Side-chain substitutions in a minibinder against HPr

The target is the phosphocarrier protein HPr from Bacillota: MITFQYTVKSHMGLHARPASDLSAMARTFSSTITVYSRQRSANVRRIVELMEINVGRNEILLFEIEGSDEQQAADELRRYCERRL

The starting design is a 92-residue minibinder: SILLQNMFIDLFLVTLHLLYPGYPNYSELSMKEKIEVIKKLPVEEKKESLIEAGKLIFEENPKLLKKFEEFVKKSPDIKEIAKEIAEMYENQ

Predicted starting complex, target first:
């Protein structure tokens, strides 16, 4: 299991576009990816759950990645966050 | 809720762009402007993109997805569809 935190820089947060991108990325890996913010959580594959987290700028996301390809999934997820969130 | 209706409209525009990449990225428009663009879309492309958005929303509820698909076939009005899918989602 891999965990990491990311502080959101985007003013729009997890809106439809990044939620769609993240969901599509998650589906390319066999690992389960769960994101937490405050008291909410989402399976990243589930686009409506992900959008309902409703994170904004300066809020912290905690990702948990568990699976056979967890390292590759974590690397791609971190890269996406740094580029778009 | 109106929040969920707006989320569906935005998700619809994402699926439209994925299926028909020749359309612009409409994400920067106001919600009112987005609705006006959607009204002008060809009916067949609109229906296809709406059904794809419904698949993302009701991924693990095939009974609700089928109900939504039948609703879309009867009415291409985006405001009615956004209201219906929001109600279906909230009641599941």
């Amino acid at each position: 299991m891999i965990t990491f935190q990311y502080t959101v820089k985007s003013h729009m947060g997890l809106h439809a576009r990044p939620a769609s991108d993240l969901s599509a990325m998650a589906r390319t890996f066999s690992s389960t990816i769960t994101v937490y913010s405050r008291q909410r959580s989402a399976n990243v594959r589930r686009i409506v759950e992900l959008m309902e987290i409703n994170v904004g700028r300066n809020e912290i996301l905690l990702f948990e990645i568990e699976g056979s390809d967890e390292q590759q999934a974590a690397d791609e997820l971190r890269r996406y966050c740094e580029r778009r969130l | 809720s109106i929040l969920l209706q707006n989320m569906f409209i935005d998700l619809f525009l994402v699926t439209l762009h994925l299926l028909y990449p020749g359309y612009p990225n409409y994400s920067e428009l106001s919600m009112k402007e987005k609705i006006e663009v959607i009204k002008k879309l060809p009916v067949e492309e609109k229906k296809e993109s709406l059904i794809e958005a419904g698949k993302l929303i009701f991924e693990e509820n095939p009974k609700l997805l089928k109900k939504f698909e039948e609703f879309v076939k009867k009415s291409p009005d985006i405001k009615e569809i956004a209201k219906e899918i929001a109600e279906m989602y909230e009641n599941q």

The site on HPr is mostly helical, with hydrophobic residues such as Ala16, Ile47, Val48 and Met51 among charged ones such as Arg17, Arg27 and Arg46. The binder meets it with helices 1, 3 and 5 and with loop residues. All structures and outcomes here are computational predictions, not experimental measurements. Each round is compared with the baseline, the best design up to that point.

Would swapping the baseline for the Y89F variant improve binding? No, it is a predicted setback. Tyr89, in binder helix 5, rests against target Val48, whereas the phenylalanine variant cannot be placed confidently on HPr. The substitution keeps the ring and removes only the hydroxyl, which suggests that this polar tip helps position the side chain.

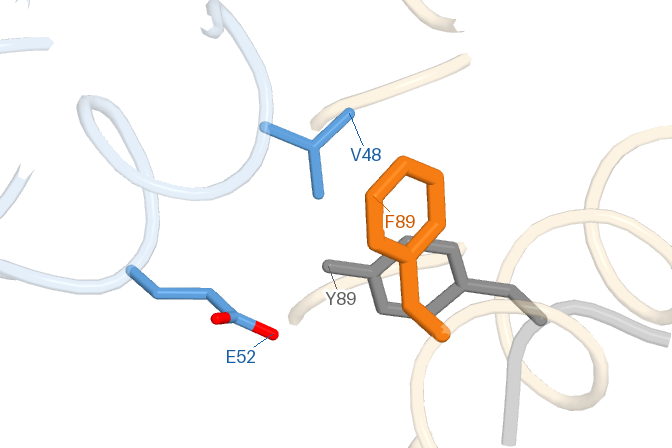
Y89F is shown near target Val48 and Glu52, with the old side chain gray, the new one orange and target residues blue. In every panel, a dashed line is a polar contact in that particular model; the text follows the consensus of the predictions, so the two can differ.

Should the D10N variant bind worse than the baseline? Yes, it is expected to bind worse. Asp10 in binder helix 1 only grazes target Ala16, yet replacing its charge with a neutral amide of similar size leaves no reliable binding pose. So light a contact does not explain the loss.

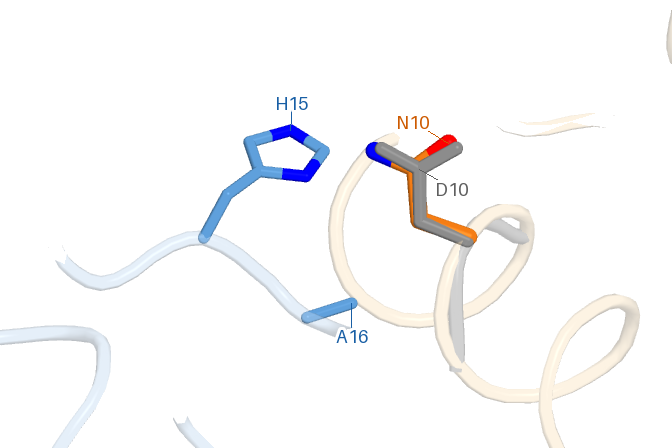
D10N is laid onto the earlier design's pose beside target His15 and Ala16.

Is M7L a help, a hindrance or neither? A hindrance, as modelled. Met7 in binder helix 1 lies against target Met51, and with leucine the binder's placement becomes uncertain. Both side chains are hydrophobic, so the difference probably lies in shape: leucine is shorter, branched and less flexible.

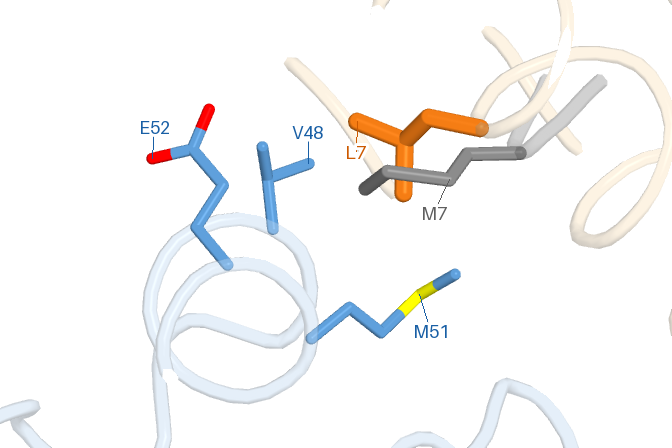
M7L is shown with target Val48, Met51 and Glu52.

Would the E52I variant improve on the baseline? No, the prediction is a setback, and the starting design stays. The binder's Glu52, in helix 3, has no lasting contact with HPr, and the isoleucine variant finds no dependable pose. Trading a charge for a branched hydrocarbon might disturb the binder itself, but the contacts offer no explanation.

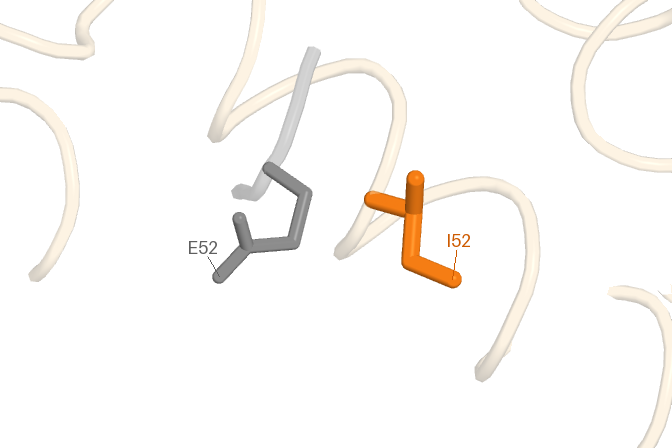
E52I is shown with no target residue close enough to draw.

Is the S27D variant expected to bind worse than the baseline? No, it should bind far better, and it becomes the new baseline. Ser27, in a binder loop, has no steady partner on HPr. Aspartate settles against target Met12, His15 and Arg17, forming a hydrogen bond to His15 and a salt bridge with Arg17. Its short, negatively charged side chain appears to anchor the loop to this basic patch. Elsewhere, binder His17 gains a hydrogen bond to target Arg17, and binder Leu56 meets target Ile47.

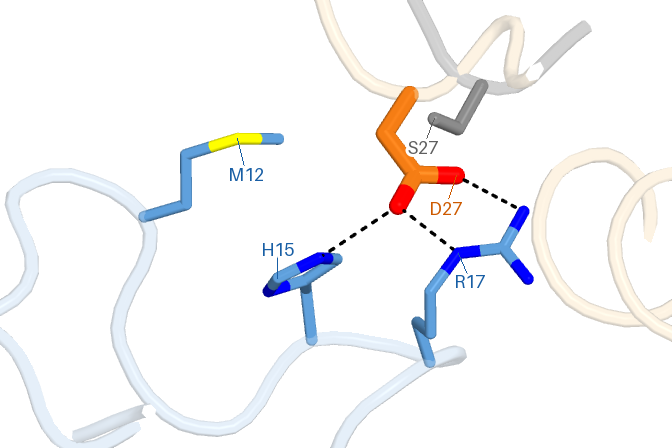
S27D is shown with target Met12, His15 and Arg17.

With binder Asp27 in place, does M7L help, hinder or do neither? It is predicted to be a large hindrance. Binder Met7 now lies along both Met51 and Glu52 of the target, while leucine touches only Met51. This agrees with the earlier leucine result and suggests that methionine's reach matters.

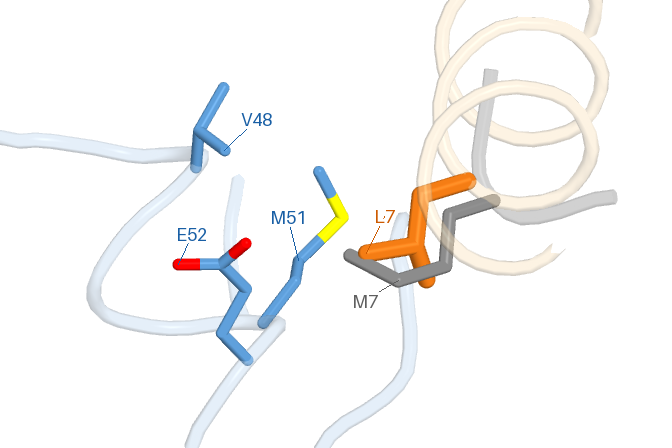
M7L is drawn beside target Val48, Met51 and Glu52.

Would trading the baseline for the E59T variant improve binding? Yes, it is a computed improvement, and it is carried forward. Glu59, in a binder loop, forms a salt bridge with target Arg27. Threonine instead hydrogen-bonds to that arginine and nestles against it. A close fit by a small polar residue may be worth more here than an ion pair made by a long, mobile one.

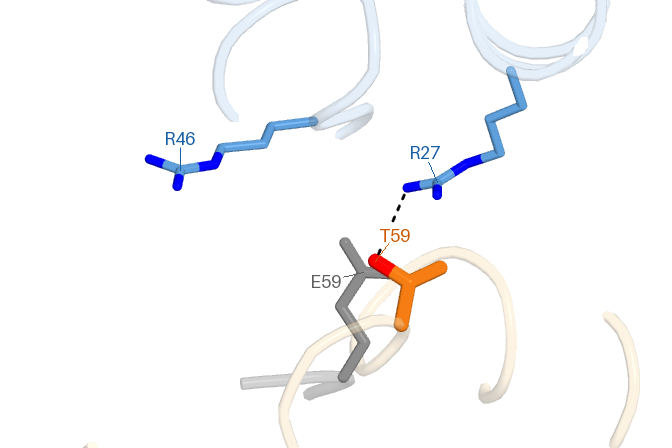
E59T is shown with target Arg27 and Arg46.

Should N25K+T59E bind worse than the baseline? Yes, far worse by prediction. Asn25, in a binder loop, brushes target Arg17, and binder Thr59 holds target Arg27, but the variant has no trustworthy pose. Glutamate undoes the previous gain, while lysine brings a positive charge near target Arg17, where it may be repelled. Both substitutions could contribute.

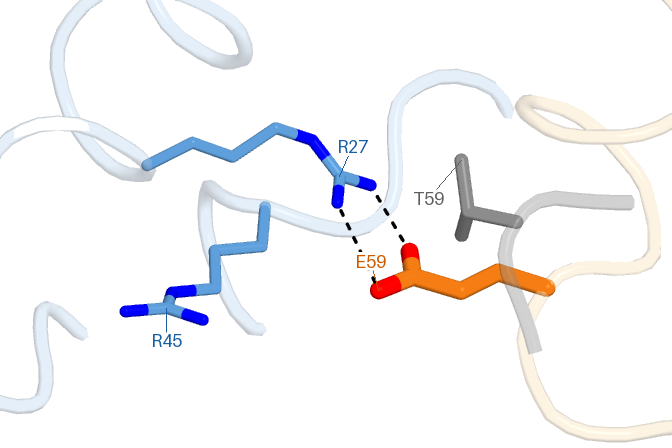
T59E is shown with target Arg27 and Arg45.

What is the verdict on L11M: help, hindrance or neither? A predicted hindrance. Leu11 in binder helix 1 sits against target Ile47, and methionine keeps that contact while also reaching target Met51. The contacts alone do not account for the decline, though a more flexible side chain may cost more to hold still.

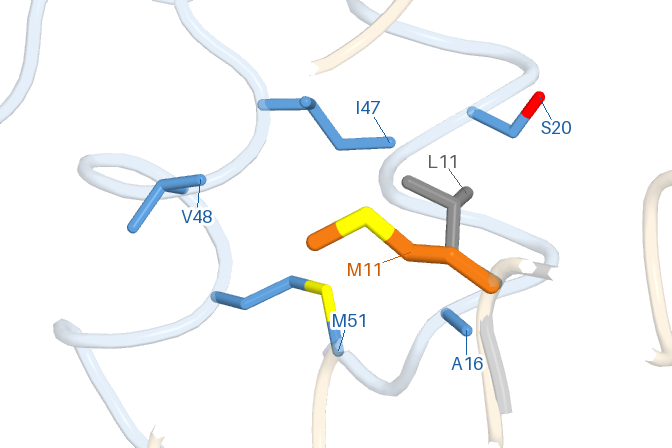
L11M is shown among target Ala16, Ser20, Ile47, Val48 and Met51.

Would adopting V14H+E60D improve on the baseline? No, it is modelled as a large setback. Val14 in binder helix 1 covers target Ala16 and Arg17, and histidine does the same while adding a hydrogen bond to target Ser20. Shortening the binder's loop residue Glu60 to aspartate moves its salt bridge from target Arg46 to target Arg27. Meanwhile, binder His17 loses its hydrogen bond to target Arg17, binder Asp27 its packing against target His15, and binder Glu28 its packing against target Met12. The bulkier ring or the shorter acid may shift the binder, but this round cannot separate them.

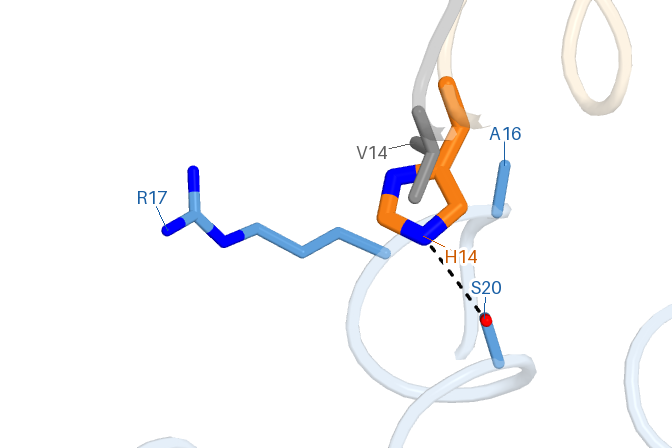
V14H is shown with target Ala16, Arg17 and Ser20.

Should the E87K variant bind worse than the baseline? No, it is expected to bind about the same, and the baseline is unchanged. Neither glutamate nor lysine at this position in binder helix 5 keeps in touch with HPr, which probably explains why reversing the charge matters so little.

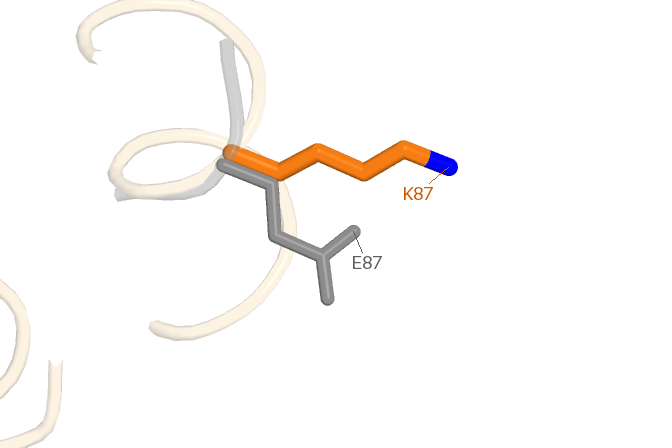
E87K is shown with no target residue near enough to appear.

Does H17W+L56I help, hinder or do neither? It hinders greatly in the prediction. His17 in binder helix 1 hydrogen-bonds to target Arg17, and Leu56 in binder helix 3 leans on target Ile47. With both replaced, no convincing pose emerges. Tryptophan is larger and lacks histidine's hydrogen-bond-accepting nitrogen, while isoleucine branches closer to the backbone than leucine. Either change, or both, could spoil the fit.

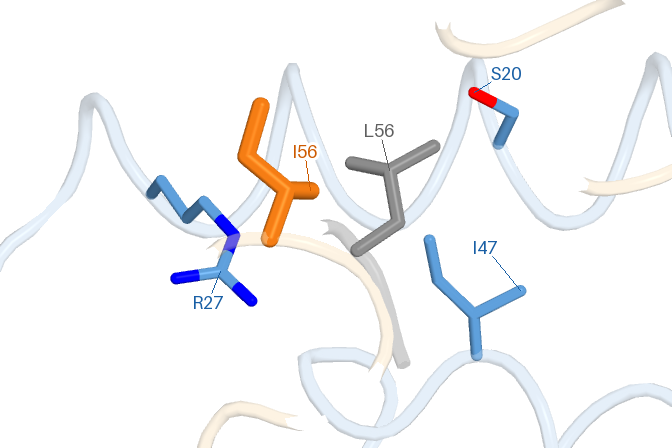
L56I is shown with target Ser20, Arg27 and Ile47.

Would replacing the baseline with the M7V variant be an improvement? No, a large setback is predicted. Like leucine, valine keeps the contact with target Met51 but loses the one with target Glu52. Binder Leu11 now also touches target Met51, apparently without making up the difference. Again, a shorter, branched side chain seems unable to stand in for methionine.

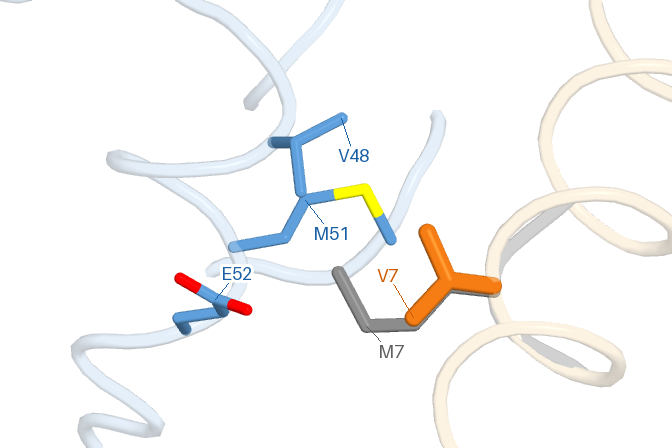
M7V is shown with target Val48, Met51 and Glu52.

Is I57L+Y89G likely to bind worse than the baseline? Yes, its computed binding is far worse. Ile57 in binder helix 3 and Tyr89 in binder helix 5 both press on target Val48, and the variant cannot be positioned with confidence. Leucine reshapes one side chain, while glycine removes the other and tends to loosen helices. Poorer packing around Val48 is a plausible cause, though each substitution's share is unknown.

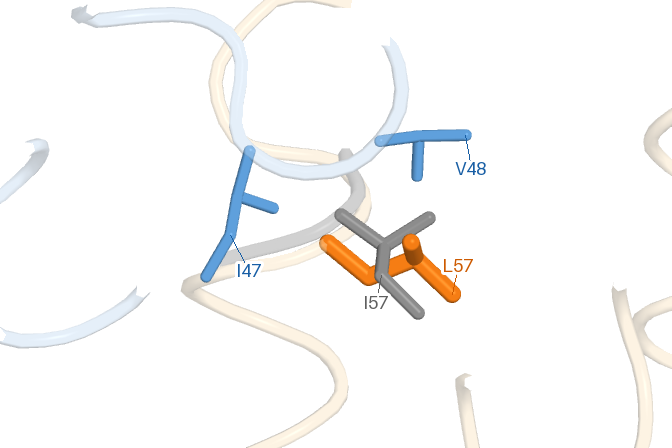
I57L is laid onto the earlier design's pose beside target Ile47 and Val48.

Is L18K+L50A a help, a hindrance or neither? A predicted help, and both substitutions enter the baseline. Leu18 in binder helix 1 only skims target Ser20, whereas lysine hydrogen-bonds to it and forms a salt bridge with target Asp21. Position 50 in binder helix 3 makes no steady contact as either leucine or alanine. Binder Leu11 also picks up target Ala16 and Met51, and binder Glu28 gains a hydrogen bond to target His11. Lysine's amine suits this polar, acidic spot and is the more visible explanation, but neither substitution is tested alone.

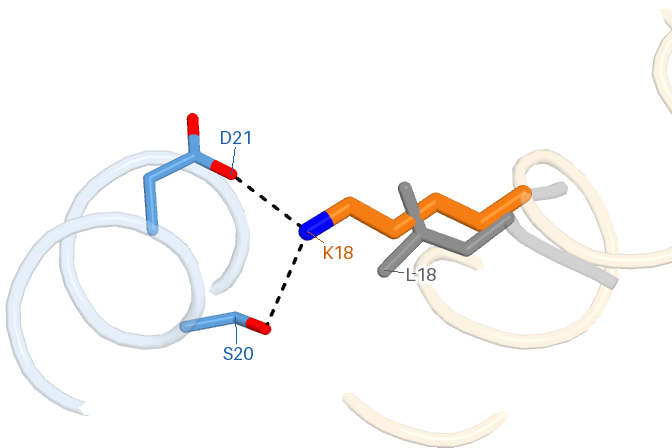
L18K is shown with target Ser20 and Asp21.

Would swapping the baseline for the D27W variant improve binding? No, it is a modelled setback. Tryptophan in the binder loop still lies against target Met12, His15 and Arg17, but it lacks aspartate's hydrogen bond to His15 and salt bridge with Arg17. Binder His17 also loses its hydrogen bond to target Arg17. Covering this patch seems to be worth less than matching its charge and polarity.

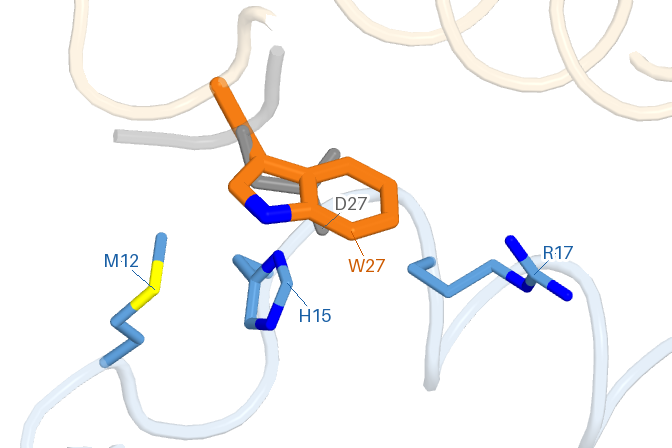
D27W is shown with target Met12, His15 and Arg17.

The best design overall carries L18K+S27D+L50A+E59T, has a confidently modelled interface and is predicted to bind far better than the start. Its sequence is: SILLQNMFIDLFLVTLHKLYPGYPNYDELSMKEKIEVIKKLPVEEKKESAIEAGKLIFTENPKLLKKFEEFVKKSPDIKEIAKEIAEMYENQ

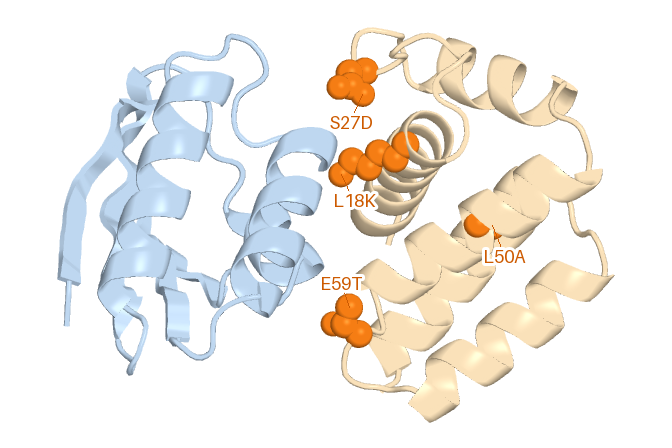
The final complex is shown with the target pale blue, the binder pale orange and the side chains that differ from the start as orange spheres.

Against HPr, the predictions favor a closely fitted hydrophobic center. In the best design, binder Met7 spans target Met51 and Glu52, binder Leu11 and Leu56 meet target Ile47, and binder Val14 covers target Ala16 and Arg17. Binder Leu4, Ile57 and Tyr89 gather around target Val48. Single substitutions support long, unbranched methionine at binder position 7, leucine over methionine at 11, and tyrosine over phenylalanine at 89.

Around that center, the predictions favor polar side chains matched to their partners, above all binder Asp27 against target His15 and Arg17. Binder Thr59 is preferred to glutamate beside target Arg27. Other pairings have less direct support: binder His17 with target Arg17, binder Lys18 with target Ser20 and Asp21, binder Glu28 with target His11 and Met12, and binder Glu60 with target Arg46. The predictions argue against shortening binder Met7, removing the acid at binder position 27, or assuming that a chemically similar residue will fit as well. They also favor keeping binder Asp10 and Glu52, since even positions with little or no target contact can be costly to change.